# Substitutions in a minibinder against L-rhamnose mutarotase

The target was a bacterial L-rhamnose mutarotase.

Target sequence: MIQKAFKMKLFEGKEEEYKKRHNEIWPDLVKELKSHGTSKYLIFYDKDTNILFSYIEMENEELWDEIAETDACKKWWAFMKDIMETNPDNSPISVELSNVFNLK

Starting minibinder: SPESPEEQRYAAMARRLKREIQALFEELREALAEARRQGGGSPELQRRIAQLQRRISELRVLYRPYRREALAFYRARKAAEQ

Predicted structure:
Amino acid sequence: MIQKAFKMKLFEGKEEEYKKRHNEIWPDLVKELKSHGTSKYLIFYDKDTNILFSYIEMENEELWDEIAETDACKKWWAFMKDIMETNPDNSPISVELSNVFNLK
Amino acid sequence: SPESPEEQRYAAMARRLKREIQALFEELREALAEARRQGGGSPELQRRIAQLQRRISELRVLYRPYRREALAFYRARKAAEQ
Repeated sequence: MIQKAFKMKLFEGKEEEYKKRHNEIWPDLVKELKSHGTSKYLIFYDKDTNILFSYIEMENEELWDEIAETDACKKWWAFMKDIMETNPDNSPISVELSNVFNLK
Repeated sequence: SPESPEEQRYAAMARRLKREIQALFEELREALAEARRQGGGSPELQRRIAQLQRRISELRVLYRPYRREALAFYRARKAAEQ
């Protein structure tokens, strides 16, 4: 099982809209996430900095990376871009975090 | 089961190309932000933006086959484990 963590940036004042959109997450996106081996996906928000922290468990990195090619993911990115910082292809600007400790 | 040597080689190439694409996205993001501050930017800045976009496109053409090969070996390995 592969574990990855990222940080992303939400625009000021958008926490409730972010929560709402994820509470209403599109079934097609959920299907792609699960079919591409995603077993856990948590997102935490720090109100002081507007930083979002994601933690993801996946079975294979290349399989997970293929999600970006799906229509569902591209549409979700386009939908979300008005409330968060994104790259020119609409993907969230993401910084991968180093794993510095695992308690076994 | 551990990754095969072929799976490891393809995955390493894909991951290296992915990191390079990510670095170029950072450069492109900075160039686009500069252009917005300058009301479109200089012709030189616009040429830099176009160059970054072309390079990203070129790297994706190389990246996707390596990712797909690594995935094909992964799937074959998992199928053999059944």

All structures and binding outcomes described here came from computational prediction, and none was measured.

## 1. K18R and R75V

The first candidate combined K18R and R75V and was predicted to impair binding severely relative to the starting design, which served as the reference. Binder Lys18, on the first helix, had formed salt bridges with target Glu61 and Asp65, while Arg75, on the second, only grazed target Leu63. Arginine keeps lysine's charge but has a broader tip that may have fitted poorly, although valine, a weak helix former, could also have been responsible. No reliable complex emerged, and both substitutions were dropped.

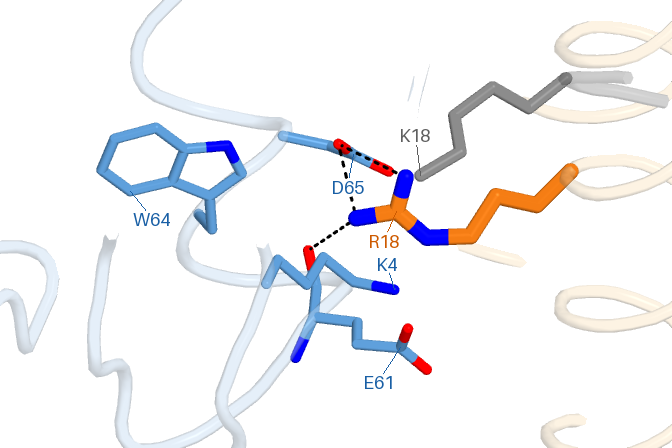
K18R is shown with target Lys4, Glu61, Trp64 and Asp65, with the old side chain gray, the new one orange and target residues blue. In every panel, a dashed line is a polar contact in that particular model; the text counts only contacts that most of the models share.

## 2. E58Q and Y74E

Pairing E58Q with Y74E was predicted to impair binding greatly. Binder Glu58 had no stable contact, but Tyr74, late in the second helix, had hydrogen-bonded to target Glu59 and rested against Asn60. Replacing that ring with a negative charge beside an acidic loop was the likelier reason the candidate could not be docked with confidence.

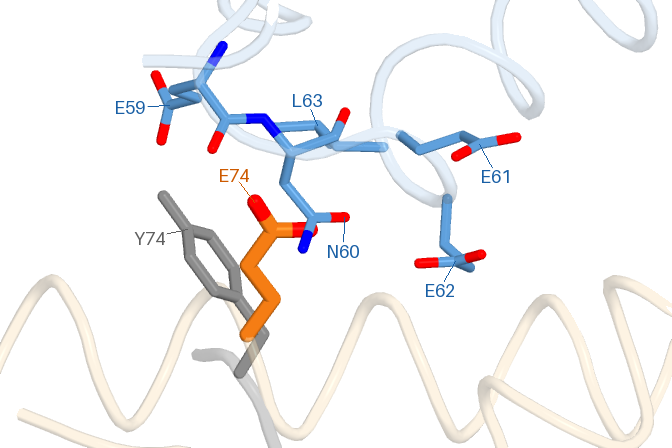
Y74E is overlaid on the reference pose near target Glu59, Asn60, Glu61, Glu62 and Leu63.

## 3. R67Y and L71P

With R67Y and L71P, the prediction was for strongly impaired binding. Binder Arg67 had lain along target Glu62, Asp65, Glu66 and Glu69, forming salt bridges with the last two. One turn further on, Leu71 had packed against target Leu63 and Glu66. Tyrosine lacks the complementary charge and proline disrupts helical hydrogen bonding, so either could explain the absence of a credible complex.

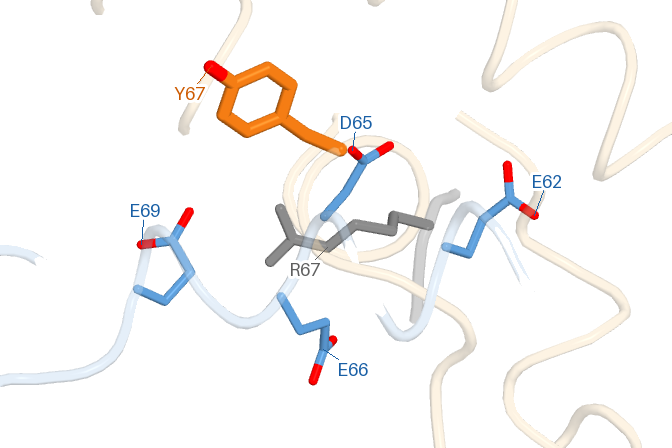
R67Y is superimposed on the reference pose with target Glu62, Asp65, Glu66 and Glu69.

## 4. R64E

On its own, R64E was predicted to impair binding drastically. Binder Arg64, on the second helix, had packed against target Glu69 and formed a salt bridge with it. The charge reversal presumably turned attraction into repulsion, and the binder no longer had a well-defined position.

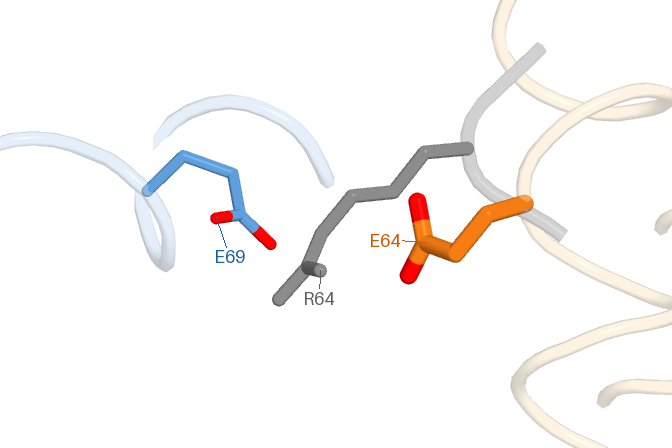
R64E is shown beside target Glu69.

## 5. E3A, R9A and F73Y

The combination of E3A, R9A and F73Y was predicted to leave binding essentially unchanged. These binder positions lay in the N-terminal loop, first helix and second helix, respectively. None touched the target consistently before or after substitution, which probably explained the tolerance. The reference was retained.

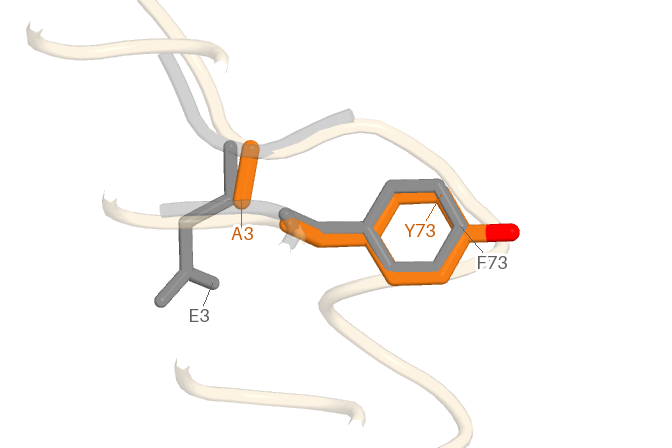
E3A and F73Y are shown, with no target residue close enough to draw.

## 6. E7D, R15Q and R60K

A large impairment of binding was predicted for E7D, R15Q and R60K together, with no dependable docking arrangement. Binder Glu7 had only brushed target Asn60, whereas Arg15 had formed salt bridges with target Glu61 and Glu62, and Arg60 with target Asp89. Lysine preserved the charge at position 60, making the neutralization of Arg15 the more plausible cause.

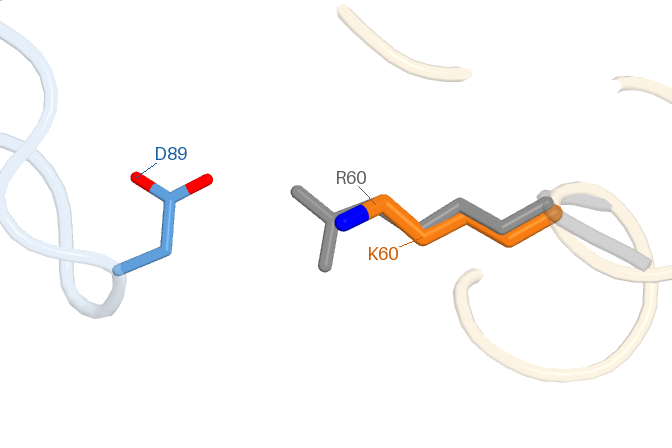
R60K is laid onto the reference pose next to target Asp89.

## 7. L28M, A70L and L71E

The candidate carrying L28M, A70L and L71E was predicted to impair binding sharply. In the reference, binder Leu28 packed against target Pro88, Ala70 lay just within reach of target Glu62, and Leu71 covered target Leu63 and Glu66. Glutamate at position 71 would put a negative charge against a hydrophobic residue and an acidic one, though the bulkier Leu70 or more flexible Met28 may have contributed. The complex could not be modelled reliably.

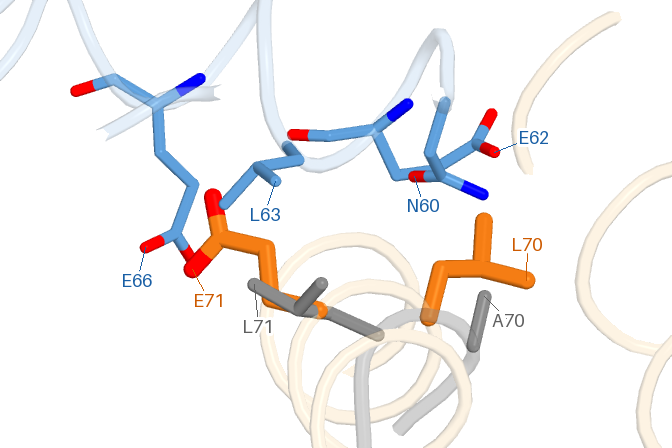
L71E and A70L are overlaid on the reference pose with target Asn60, Glu62, Leu63 and Glu66.

## 8. E26A

The single substitution E26A was predicted to impair binding severely. Binder Glu26, on the first helix, had made no persistent contact with the target, yet the candidate yielded no convincing complex. The contacts did not explain this result.

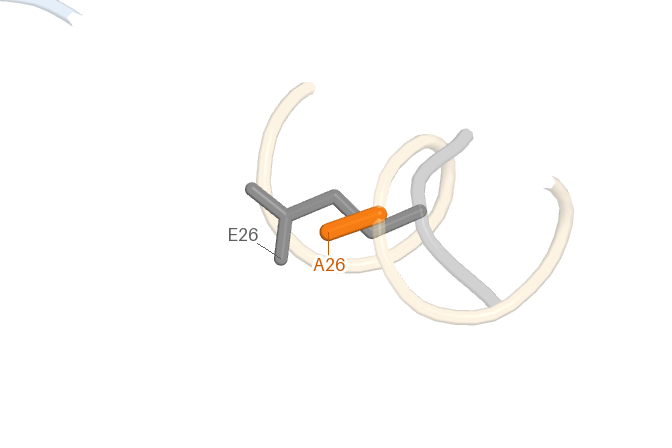
E26A is shown without target residues, since none lay close enough.

## 9. R29P

R29P was predicted to have little effect on binding. Binder Arg29 had hydrogen-bonded to target Asn87 and packed against Ile93, and proline kept only the packing. Elsewhere, binder Tyr63 gained a hydrogen bond to target Asp65, Phe25 lost contact with target Asp89, and Lys18 approached the like-charged target Lys4. The bond to Asn87 thus seemed dispensable or compensated, even with a residue that usually strains helices. The reference stayed in place.

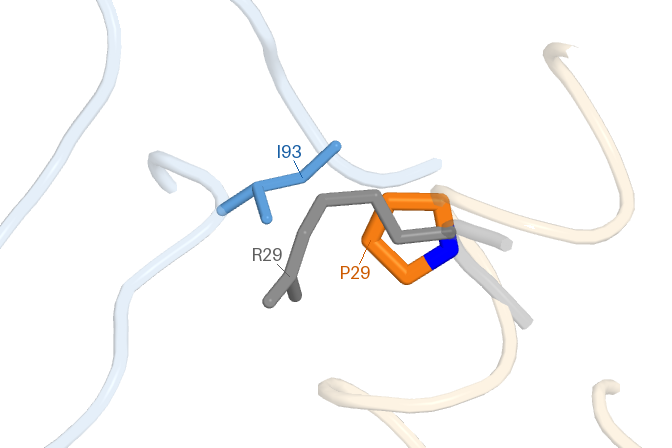
R29P is shown near target Ile93, with the old binder laid onto the new pose.

## 10. A11K, L71W and Y74S

Introducing A11K, L71W and Y74S was predicted to impair binding heavily. Binder Ala11 had been at the fringe of target Glu62, where lysine might seem suitable. However, tryptophan could have crowded Leu71's site against target Leu63 and Glu66, and serine was probably too short to reproduce Tyr74's contacts with target Glu59 and Asn60. No trustworthy complex was obtained to distinguish these possibilities.

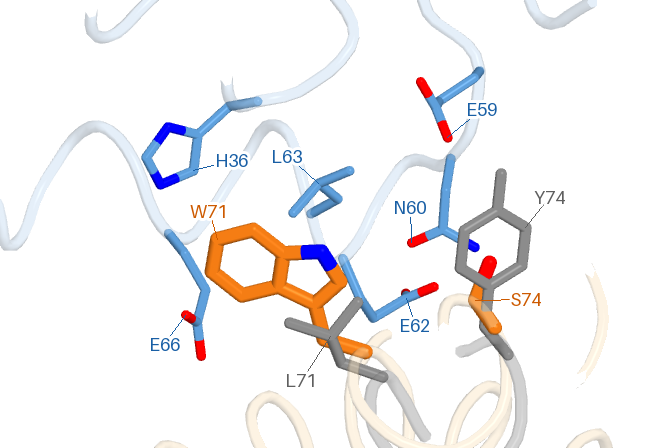
L71W and Y74S are superimposed on the reference pose near target His36, Glu59, Asn60, Glu62, Leu63 and Glu66.

## 11. R29I and Y74L

Together, R29I and Y74L were predicted to impair binding greatly. Binder Ile29 and Leu74 still packed against target Ile93 and Asn60, respectively, but the hydrogen bonds to Asn87 and Glu59 disappeared. Binder Tyr63 gained a hydrogen bond to target Asp65, as did Arg67 to its backbone, while Phe25 lost packing against target Asp89 and Arg67 against Glu69. Since R29P had surrendered the Asn87 bond at little cost, the loss of Tyr74 was the stronger suspect.

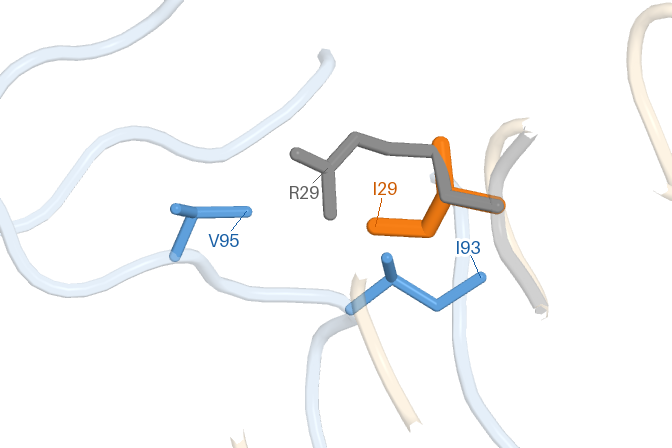
R29I is shown with target Ile93 and Val95, with the old binder overlaid on the new pose.

## 12. E20Q, E26A and R60Q

The candidate with E20Q, E26A and R60Q was predicted to improve binding, and it became the reference. Binder positions 20 and 26 had no stable contact in either form, and Gln60 traded the salt bridge with target Asp89 for a marginal touch. Binder Tyr63 gained a hydrogen bond to target Asp65 and Phe25 lost packing against Asp89, but both shifts had also appeared in candidates that brought no gain.

Removing two acidic side chains may have suited this acidic surface, yet E26A alone had been strongly unfavorable. Its effect apparently depended on context, and no single substitution could be credited.

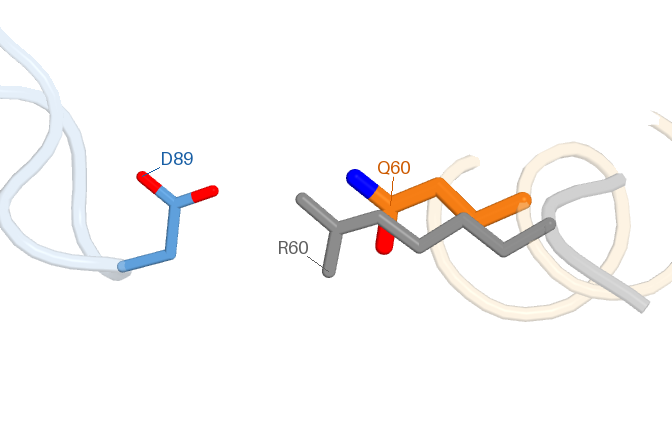
R60Q is shown beside target Asp89.

## 13. E7D, R64H and Y74Q

Against the new reference, E7D, R64H and Y74Q were predicted to impair binding substantially. Binder Glu7 had only skimmed target Asn60, but the other substitutions struck established contacts. Histidine, shorter than arginine and mostly neutral, would poorly replace the salt bridge to target Glu69, and glutamine lacks the ring that Tyr74 had set against target Asn60. The candidate found no reliable placement and was discarded.

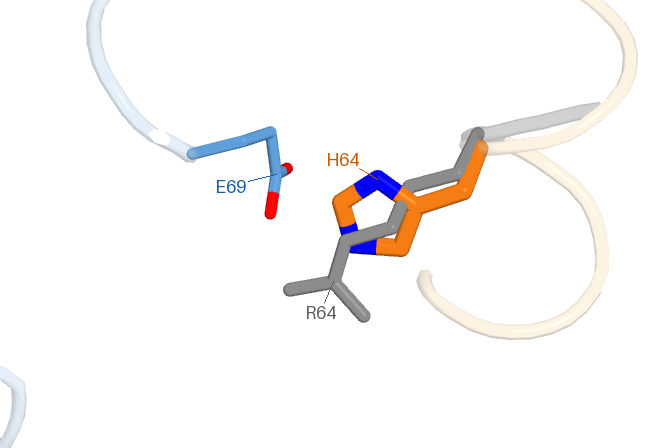
R64H is laid onto the reference pose near target Glu69.

## 14. Y63M

Y63M was predicted to improve binding and was carried forward. Binder Tyr63, on the second helix, had hydrogen-bonded to target Asp65, whereas methionine made no steady contact. Binder Leu32 regained the packing against target Pro88 seen in the starting design, and Arg67 lost its packing against Glu69. The flexible, helix-favoring methionine may have let the helices settle better on the target, outweighing the lost hydrogen bond.

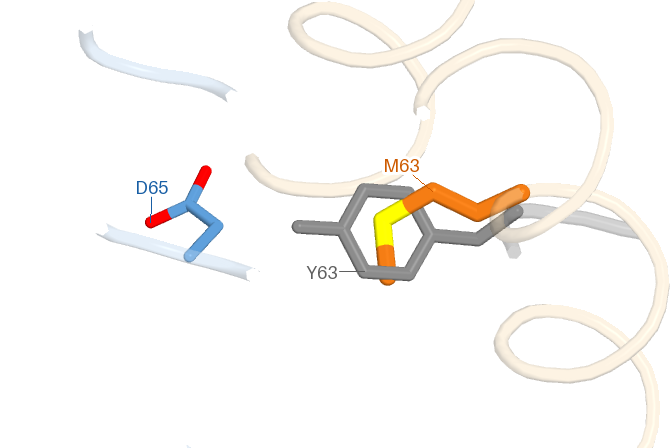
Y63M is shown with target Asp65.

## 15. R29E and A70H

Adding R29E and A70H was predicted to impair binding severely, leaving no credible complex. In the current reference, binder Arg29 rested on target Ile93 and Ala70 barely reached target Glu62. Glutamate would bring negative charge to a hydrophobic contact on an acidic target, while histidine might crowd the space that alanine occupied. Their effects could not be separated.

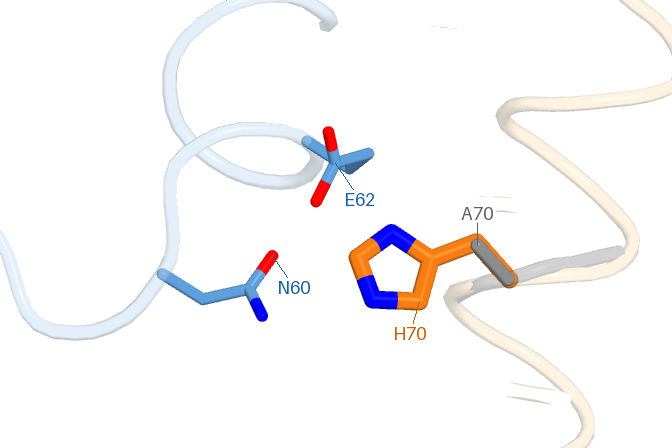
A70H is overlaid on the reference pose beside target Asn60 and Glu62.

## 16. R15Q, F25I and R64Q

For R15Q, F25I and R64Q, the prediction was a major impairment of binding. The glutamines removed the charges that had paired binder Arg15 with target Glu61 and Glu62, and Arg64 with target Glu69. Isoleucine replaced the flat ring that Phe25 had laid against target Asn87. With both helices probably losing their grip, no dependable arrangement remained.

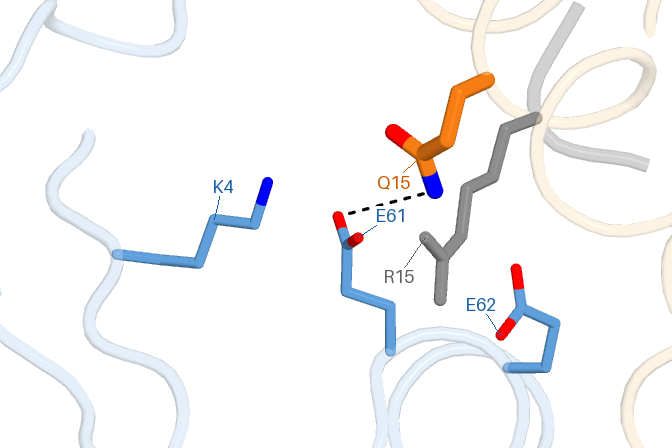
R15Q is shown with target Lys4, Glu61 and Glu62.

## 17. P65G and F73Y

P65G with F73Y was predicted to improve binding, and the candidate became the reference. Neither binder position contacted the target steadily before or after, but Ala11 now packed against target Glu62. Removing proline may have relaxed the second helix, although glycine is itself a weak helix former. F73Y had earlier been part of a neutral candidate, which hinted at P65G as the cause without establishing it.

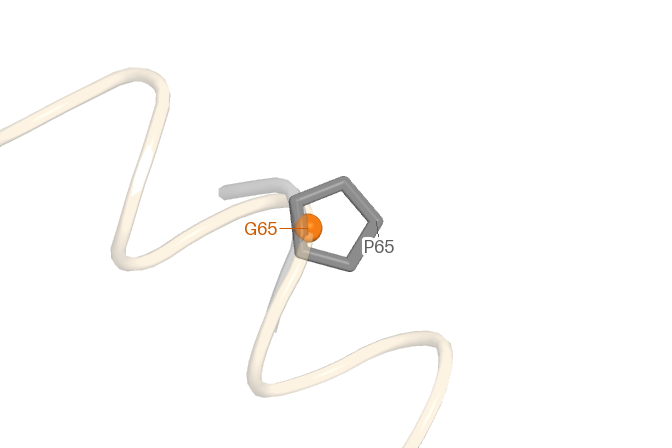
P65G is shown, with no target residue near enough to include.

## What the predictions favored

The best design carried E20Q, E26A, R60Q, Y63M, P65G and F73Y. Its interface was modelled with confidence, and it was predicted to improve binding greatly over the starting design.

Final minibinder: SPESPEEQRYAAMARRLKRQIQALFAELREALAEARRQGGGSPELQRRIAQLQRRISELQVLMRGYRREALAYYRARKAAEQ

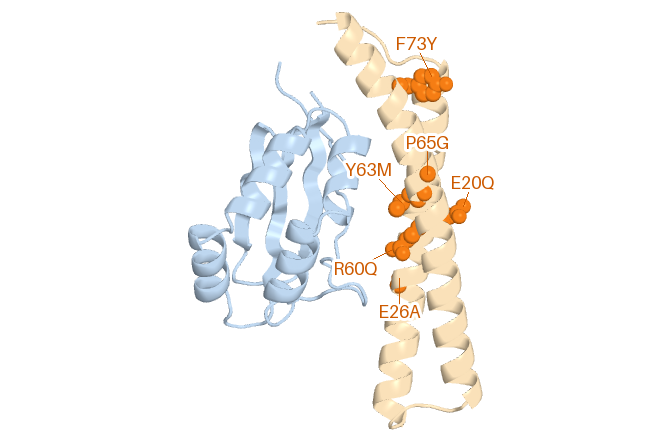
The final complex is shown with the target pale blue, the binder pale orange and side chains that differ from the start as orange spheres.

Above all, the predictions favored long, positively charged side chains facing the target's acidic helix. Binder Arg15 paired with target Glu61 and Glu62, Lys18 with Glu61 and Asp65, Arg64 with Glu69, Arg67 with Glu66 and Glu69, and Arg68 with Glu66. Only Arg64 was tested in isolation.

Beside these charges, the favored design kept a medium-sized hydrophobic residue, Leu71, against target Glu62, Leu63 and Glu66, and a hydrogen-bonding aromatic, Tyr74, at target Glu59 and Asn60. Small alanines remained at binder positions 11 and 70, near target Glu62. At the other end of the interface, binder Phe25, Leu28 and Leu32 made nonpolar contacts around target Pro88. Arg29 reached target Asn87 and Ile93, though proline was tolerated there.

The predictions argued against neutralizing or reversing the charges facing the acidic helix, replacing Leu71 or Tyr74, or enlarging the alanines near Glu62, although most of this evidence came from combined substitutions. They favored keeping that core and varying its margins, where the salt bridge to target Asp89 and the hydrogen bond from binder Tyr63 could both be given up.